The binder, a nanobody, covers a largely helical surface of an MmcQ/YjbR family DNA-binding protein from Desulfovibrio, where leucines and alanines lie beside a short loop and several acidic side chains. All structures and effects described here come from computation, not from experiment. Residues are numbered sequentially along each chain, without an antibody numbering scheme.

Target sequence: MPARGAILAYVREKFGTEPEYPWARYPHYAVLRHQQGRKWYALIMDVPPDRLGLAGDGPVEIINLKSDGALDLLISGTPGILPAYHMDKRHWVSILLDGGITPEELFALIDASHALTGGRAGGPRRHRMPLAK

Starting binder sequence: QLQLVESGGGLVQAGGSLRLSCTASGRIAIWGWFRQGPGKEREFVARIFYVSSSTYYADSVKGRFTISRDNAKNTLYLQMNSLKSEDTAVYYCAALDPLDGSSGSPKVSWGKGTRVTVSS

Co-folded model of the target and the binder:
């Protein structure tokens, strides 16, 4: 299973990304953005499982990644890949870090999200978590 | 630009087998098979990740179809056993090329399809 630390090491080494923690109320929510401009390509969160339609106690860790319709079809039906939480569901997916995905599989999806969001300054802001409590 | 060429389709009796092939012109991160039956939307069949060889199948084909690849030939396979009339479709190879994404616009590329007809 990919750990948060492994994800952060991967994006640091490959893309030069350092995580940002813009919400004091959610100190573990990590934003990963392109070095050039401000566009997000990933958001790591810990969320209550019932907000994802899952059973269980205690928070689960997800990563939100950019996708598109063709990529959604290709990864459709994969255990632990869910409709986006707090992001535009038409353009993002949520991936459970303990949902059976391997690091190699997740890194391919992170690379795709980075590429889908590259080449423009700024990024989607409409479906972000509120900055205030 | 990534090009994908499918082959191996044909007419087969129910209960029979076919093996589809898809040859890619470049590097592939994730690739798989989709199909489109008459009057239906394109649906997922199976996918395999390039690095891990991790596979996943639609419930309708699990246990009957096997996805595999030959990295030396840059070729994806779909072994279809115990074919049913419901498997009649045009089968498409689809792939995500991470190198196409280096300029900021990665795409899933599609082949032109190969027709499989399962007669009863």
């Amino acid at each position: 299973m990919p750990a948060r630390g492994a994800i952060l090491a991967y994006v640091r080494e490959k893309f030069g990304t350092e995580p940002e923690y813009p919400w004091a109320r959610y100190p573990h929510y990590a934003v990963l953005r392109h070095q050039q401009g401000r566009k997000w390509y990933a958001l790591i969160m810990d969320v209550p499982p019932d907000r994802l339609g899952l059973a269980g106690d205690g928070p689960v860790e997800i990563i939100n990644l950019k996708s598109d319709g063709a990529l959604d079809l290709l990864i459709s039906g994969t255990p632990g890949i869910l409709p986006a939480y707090h992001m535009d569901k038409r353009h993002w997916v949520s991936i459970l870090l303990d949902g059976g995905i391997t690091p190699e599989e997740l890194f391919a999806l992170i690379d795709a999200s980075h590429a889908l969001t590259g080449g423009r300054a700024g990024g989607p802001r409409r479906h972000r978590m509120p900055l205030a409590k | 630009q990534l090009q994908l060429v499918e082959s191996g389709g044909g007419l087969v009796q129910a209960g029979g087998s076919l093996r589809l092939s898809c040859t890619a012109s470049g590097r592939i991160a994730i690739w798989g098979w989709f199909r489109q039956g008459p009057g239906k939307e394109r649906e997922f069949v199976a996918r395999i990740f390039y690095v891990s060889s991790s596979t996943y199948y639609a419930d309708s084909v699990k246990g009957r179809f096997t996805i595999s690849r030959d990295n030396a030939k840059n070729t994806l396979y779909l072994q279809m056993n115990s074919l049913k009339s419901e498997d009649t479709a045009v089968y498409y190879c689809a792939a995500l090329d991470p190198l196409d994404g280096s300029s900021g616009s990665p795409k899933v590329s599609w082949g032109k399809g190969t027709r499989v007809t399962v007669s009863s």

Each mutant is built on and compared with the template, the best design so far, which is initially the starting binder.

The first mutant combines Gly32Gln, Phe49Trp and Tyr56Ser. In the template, Gly32 grazes target Leu74, Phe49 rests against target Glu105, and Tyr56 lies on target Gly77. The mutant is predicted to underperform the template by a wide margin. It cannot be placed reliably on the target, so its contacts are unknown. Crowding by the larger side chains or loss of the tyrosine ring could be responsible.

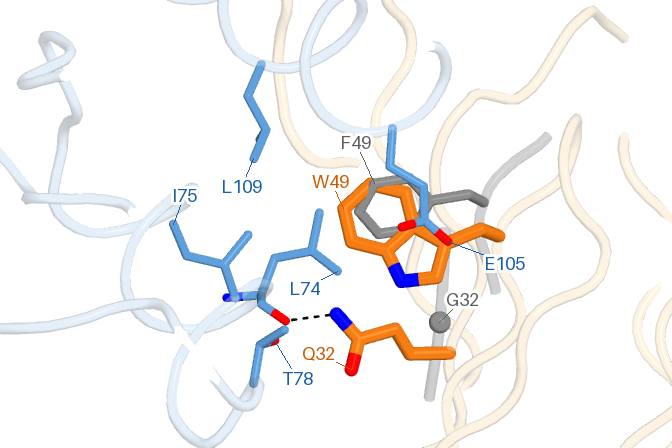
Phe49Trp and Gly32Gln near target Leu74, Thr78 and Glu105, with old side chains gray, new ones orange and target residues blue. Each close-up shows one of several predicted models, with close polar atoms joined by dashes; a bond that most other predictions lack is treated as absent in the text.

Phe49Ala and Pro106Ala trim residues that touch target Glu105 and Ala115, respectively. This mutant is expected to surpass the template in binding, and it becomes the new template. The binder shifts: Ala49 still meets Glu105, Ala106 moves onto target Leu116, binder Ile30 gains target Glu105 and Ala108, and binder Arg42 reaches target Leu73, although binder Ser52 loses its hydrogen bond to Glu105. The smaller residues may let the binder settle differently, but neither can be credited alone.

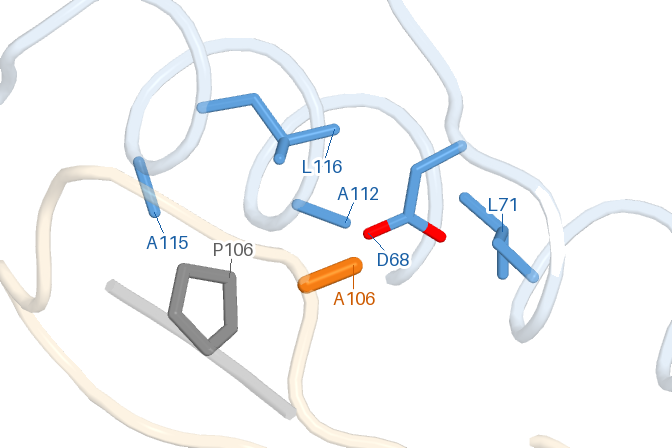
Pro106Ala beside target Ala112, Ala115 and Leu116.

Ser54Gly, Tyr56Phe and Val108Tyr are made together. Ser54 skims target Thr102, and Val108 sits on target Ala70 and Leu74. Tyr56 covers target Thr78 and Pro79 while hydrogen bonding to Glu105 and the Gly100 backbone. The model expects diminished binding. Phe56 stays on the loop without those hydrogen bonds, Gly54 has no stable partner, and Tyr108 trades Leu74 for target Leu71 and a hydrogen bond to Asp68. The missing hydroxyl at position 56 is one plausible cause.

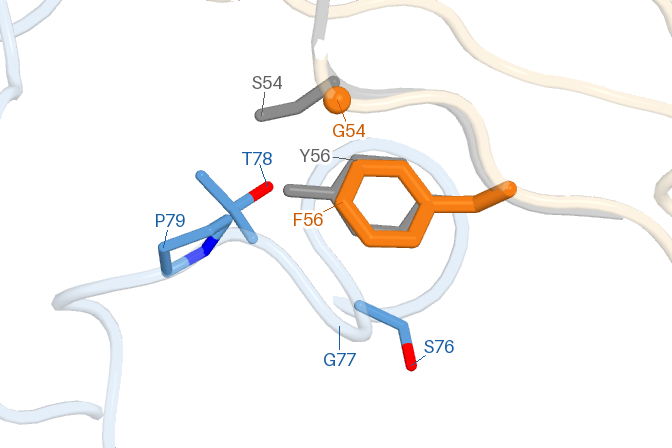
Tyr56Phe and Ser54Gly near target Gly77, Thr78 and Pro79, with the old binder superimposed on the new pose.

Tyr56Thr replaces the same tyrosine, and the accompanying Gly104Asp alters a residue whose backbone hydrogen bonds to that of target Ala115. The predicted effect on binding is detrimental. Thr56 only brushes target Pro79, and Asp104 only brushes Ala115. Threonine is probably too short to reach the tyrosine's partners, while aspartate may disfavor a backbone shape open to glycine.

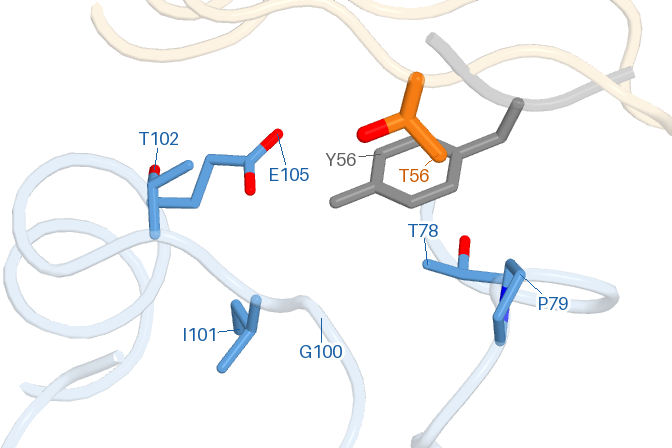
Tyr56Thr among target Thr78, Pro79, Gly100 and Glu105.

Ala95Ser adds a hydroxyl to a residue in marginal contact with target Leu74. This mutant is computed to bind about as strongly as the template, which is retained. Ser95 is equally peripheral, which may explain the tolerance, although binder Ile30 slips off target Ala108.

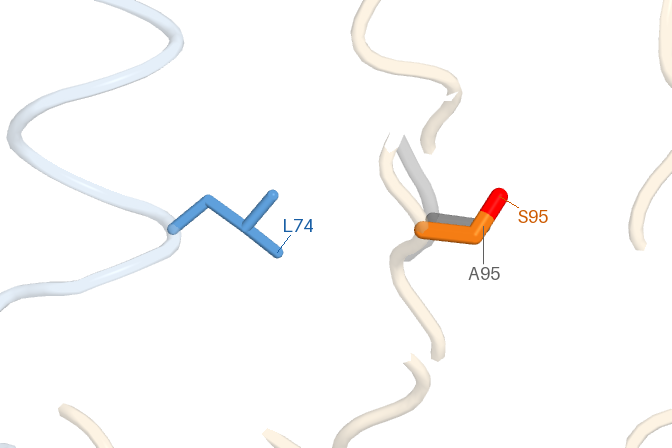
Ala95Ser near target Leu74.

Another mutant carries Ile30Leu, Tyr50Val and Ala106Asn. Ile30 nestles among target Leu74, Glu105, Ala108 and Leu109, Tyr50 grazes target Glu104, and Ala106 meets target Leu116. Its modelled association is disfavored relative to the template. Leu30 loses Ala108, Val50 remains marginal, Asn106 keeps Leu116, and binder Phe44 and Leu96 leave target Gly77 and Ala112. Altered branching at position 30, or a polar amide against leucine, may loosen the fit.

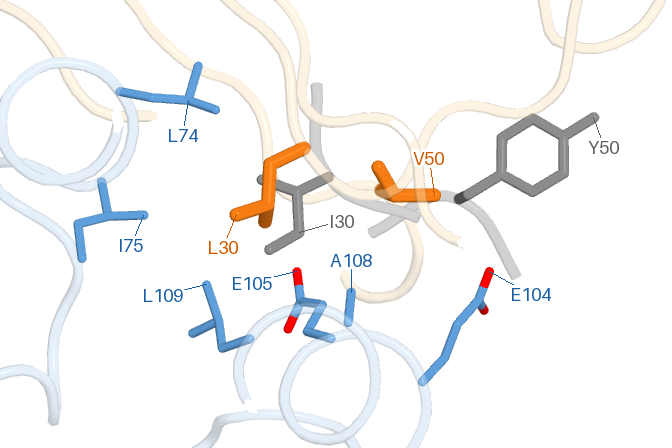
Ile30Leu and Tyr50Val near target Leu74, Glu104, Ala108 and Leu109.

Arg47Gln, Ala49Phe and Ser102Thr come together. Arg47 contacts and hydrogen bonds to target Thr78 and forms a salt bridge with target Glu105, which Ala49 also touches. Ser102 skims target Ala115. The mutant is predicted to outperform the template, and all three replacements are carried forward. Gln47 lies along target Ile75 and Gly77, hydrogen bonding to the Gly77 backbone and to Thr78. The restored Phe49 covers Thr78 and Glu105, and binder Ser52 and Ser54 now hydrogen bond to Glu105. Thr102 makes no lasting contact, and binder Ile30 keeps only target Leu74. Glutamine may fit the loop better while freeing the glutamate for the serines.

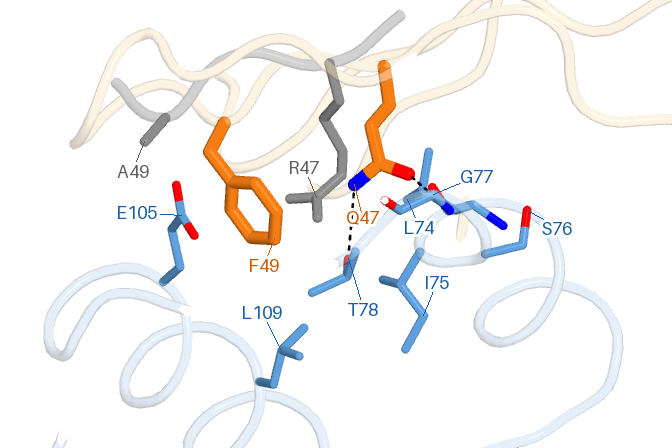
Arg47Gln and Ala49Phe beside target Ile75, Gly77, Thr78 and Glu105.

Trp31Leu shrinks a residue that scarcely reaches target Leu74. The mutant is expected to exceed the template in binding, and Leu31 is kept. The leucine is just as marginal to the interface, so the contacts do not explain the gain.

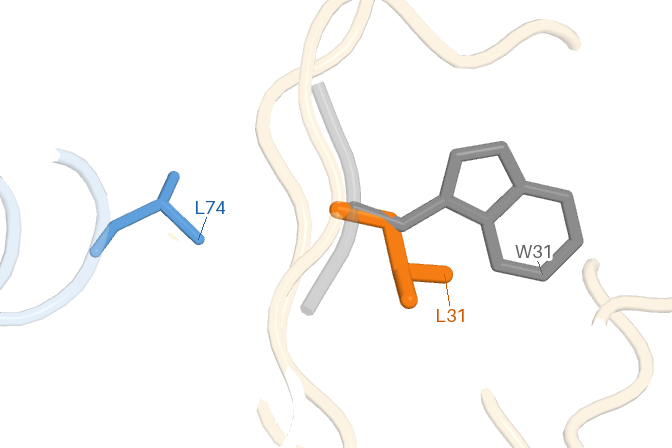
Trp31Leu near target Leu74.

Val51Tyr and Ala106Arg enlarge two small residues, the first resting on target Glu104 and the second on target Ala115 and Leu116. The model expects greatly diminished binding. Tyr51 finds no steady partner, Arg106 merely grazes Leu116, and binder Gln47 loses a hydrogen bond to the backbone of target Thr78. One or both side chains are probably too bulky for their sites.

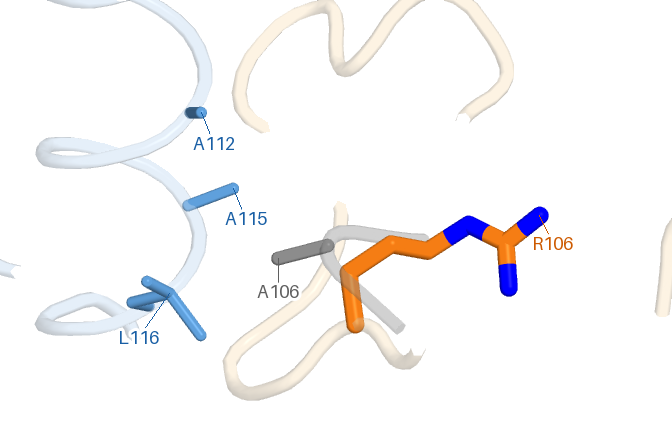
Ala106Arg beside target Ala112, Ala115 and Leu116.

Ile30Leu is paired with Phe49Trp. Here Ile30 touches target Leu74, and Phe49 spans target Thr78, Glu105 and Leu109. The computed effect on binding is unfavorable. Leu30 adds target Ile75, and Trp49 adds target Ala108 and a hydrogen bond to Thr78. However, binder Gln47 leaves Ile75 and exchanges its hydrogen bond to the target's Gly77 backbone for one to the Leu74 backbone. That disturbance may outweigh the added contacts.

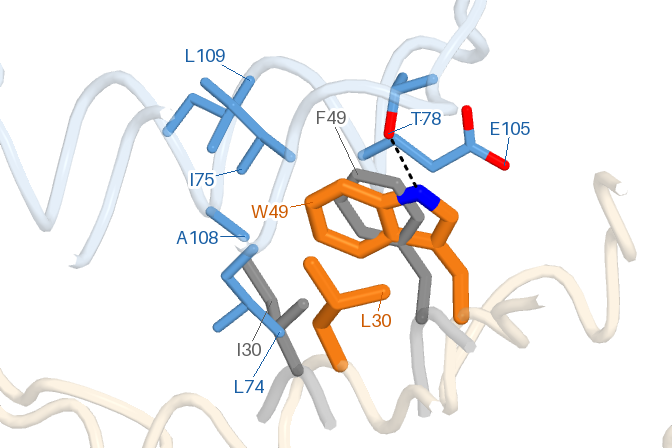
Phe49Trp and Ile30Leu among target Leu74, Ile75, Thr78, Glu105 and Leu109.

Gln47Arg is combined with Val51Leu. Gln47 lies against target Ile75 and Gly77 and hydrogen bonds to the Gly77 and Thr78 backbone and the Thr78 side chain, while Val51 touches target Glu104. Predicted association is strongly disfavored relative to the template. Leu51 keeps Glu104, but Arg47 holds only Thr78, and binder Arg42 and Phe49 lose target Leu73 and Leu109. The reduced hold on the loop is the likely cause.

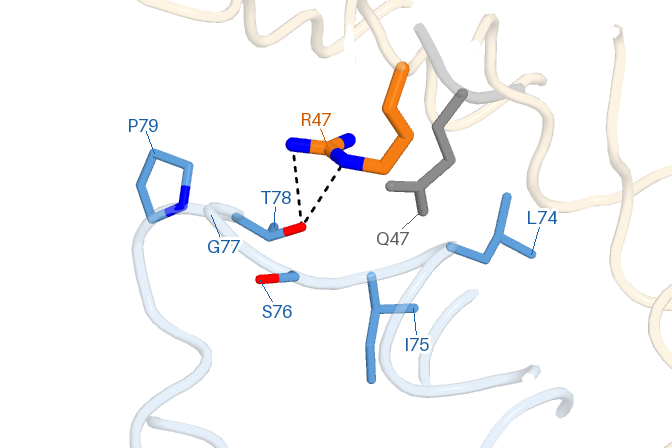
Gln47Arg beside target Ile75, Gly77 and Thr78.

Gln47Arg alone removes the same loop-bound glutamine and leaves Val51 intact. This mutant is computed to bind far more weakly than the template. Arg47 retains just a hydrogen bond to target Thr78, and binder Arg42, Phe49 and Val51 lose target Leu73, Leu109 and Glu104, respectively. This replacement thus suffices for a large penalty, probably because the longer arginine cannot meet the loop backbone as the amide does.

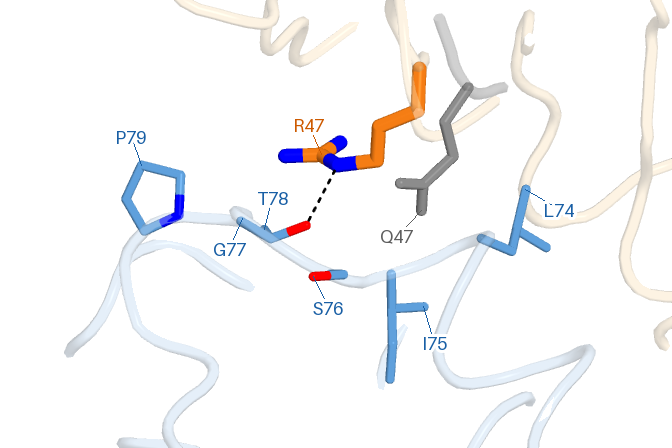
Gln47Arg alone, with the target segment from Leu74 to Pro79.

Leu99Tyr changes a residue lying on target Asp111 and Ala112. The mutant is predicted to perform like the template and is not adopted. Tyr99 keeps Asp111 and exchanges Ala112 for target Phe15 and Ala115, apparently an even trade.

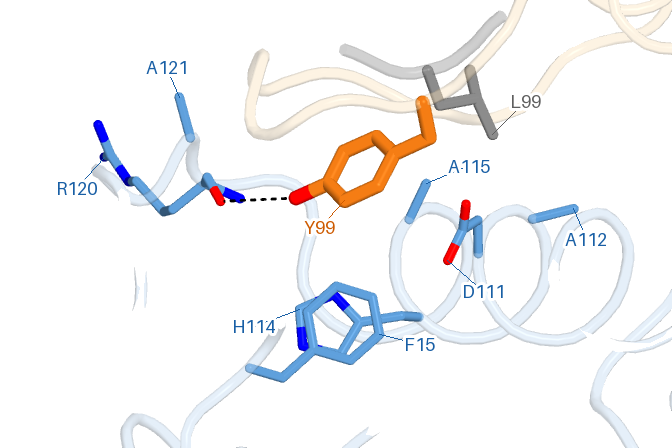
Leu99Tyr near target Phe15, Asp111, Ala112 and Ala115.

Ser52Asn, Ala95Ile and Leu99Trp are introduced together. Ser52 touches and hydrogen bonds to target Glu105, Ala95 skims target Leu74, and Leu99 covers target Asp111 and Ala112. The mutant is expected to fall short of the template in binding. Asn52 keeps Glu105 and adds a hydrogen bond to target Thr102, Ile95 stays marginal, and Trp99 only brushes target Lys14 and Asp111. Binder Gln47, Phe49 and Tyr56 each lose some contact with the target loop, suggesting that the combined bulk unseats it.

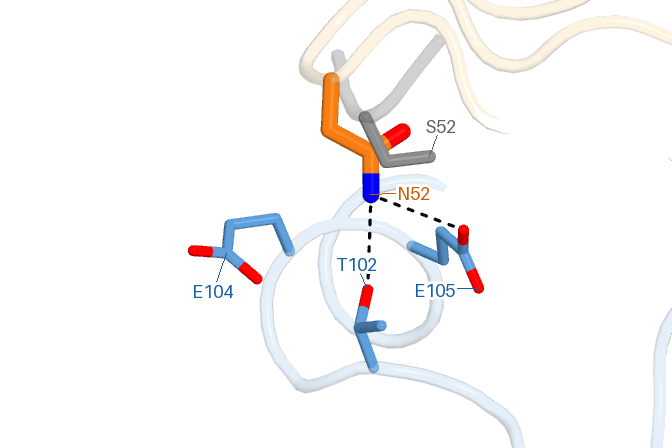
Ser52Asn beside target Thr102, Glu104 and Glu105.

Phe49Arg puts a positive charge in place of the ring spanning target Thr78, Glu105 and Leu109. The model expects sharply reduced binding. Arg49 forms a salt bridge with Glu105 and a hydrogen bond to the backbone of target Gly100, but it gives up Thr78 and Leu109. The binder shifts, and its Gln47 leaves target Ile75 and Gly77. The charge pair seemingly cannot repay the lost nonpolar packing and loop contacts.

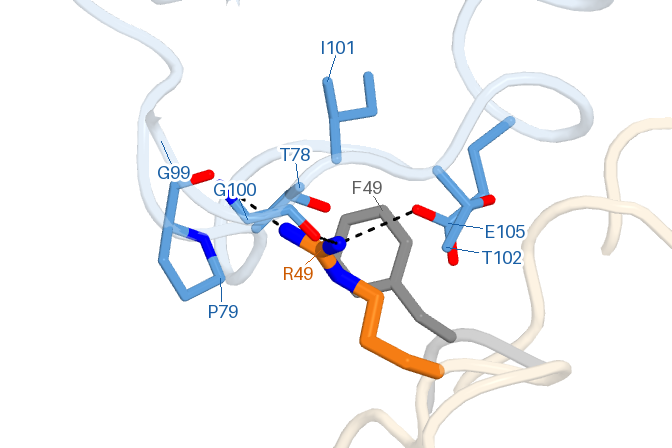
Phe49Arg near target Thr78, Gly100 and Glu105, with the old binder superimposed on the new pose.

The best design overall is the template established by Trp31Leu. It differs from the start by Trp31Leu, Arg47Gln, Ser102Thr and Pro106Ala, has a confidently modelled interface, and is predicted to bind far better than the starting binder.

Final binder sequence: QLQLVESGGGLVQAGGSLRLSCTASGRIAILGWFRQGPGKEREFVAQIFYVSSSTYYADSVKGRFTISRDNAKNTLYLQMNSLKSEDTAVYYCAALDPLDGTSGSAKVSWGKGTRVTVSS

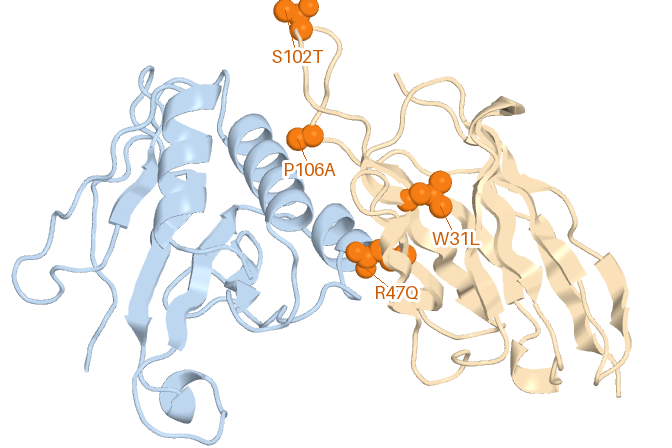
The final complex, with the target pale blue, the binder pale orange and side chains that differ from the start as orange spheres.

Against this target, the predictions most clearly favor glutamine at binder position 47, hydrogen bonding to the target loop at Gly77 and Thr78, and phenylalanine at 49, bridging that loop and the helix bearing Glu105 and Leu109. In the favored design, target Glu105 is met by the hydroxyls of binder Ser52, Ser54 and Tyr56. Nonpolar binder residues Ile30, Phe34, Val108 and Trp110 cover the target patch of Ala70, Leu71, Leu73 and Leu74. Compact residues appear to suit positions 51 and 106, and leucine is preferred to tryptophan at 31 for reasons that remain unclear. Position 95 tolerates serine and position 99 tyrosine.

The predictions argue against arginine at 47 or 49, despite the nearby glutamate. On the weaker evidence of combined replacements, they also disfavor tryptophan at 49, leucine at 30, larger residues at 51 and 106, and loss of Tyr56.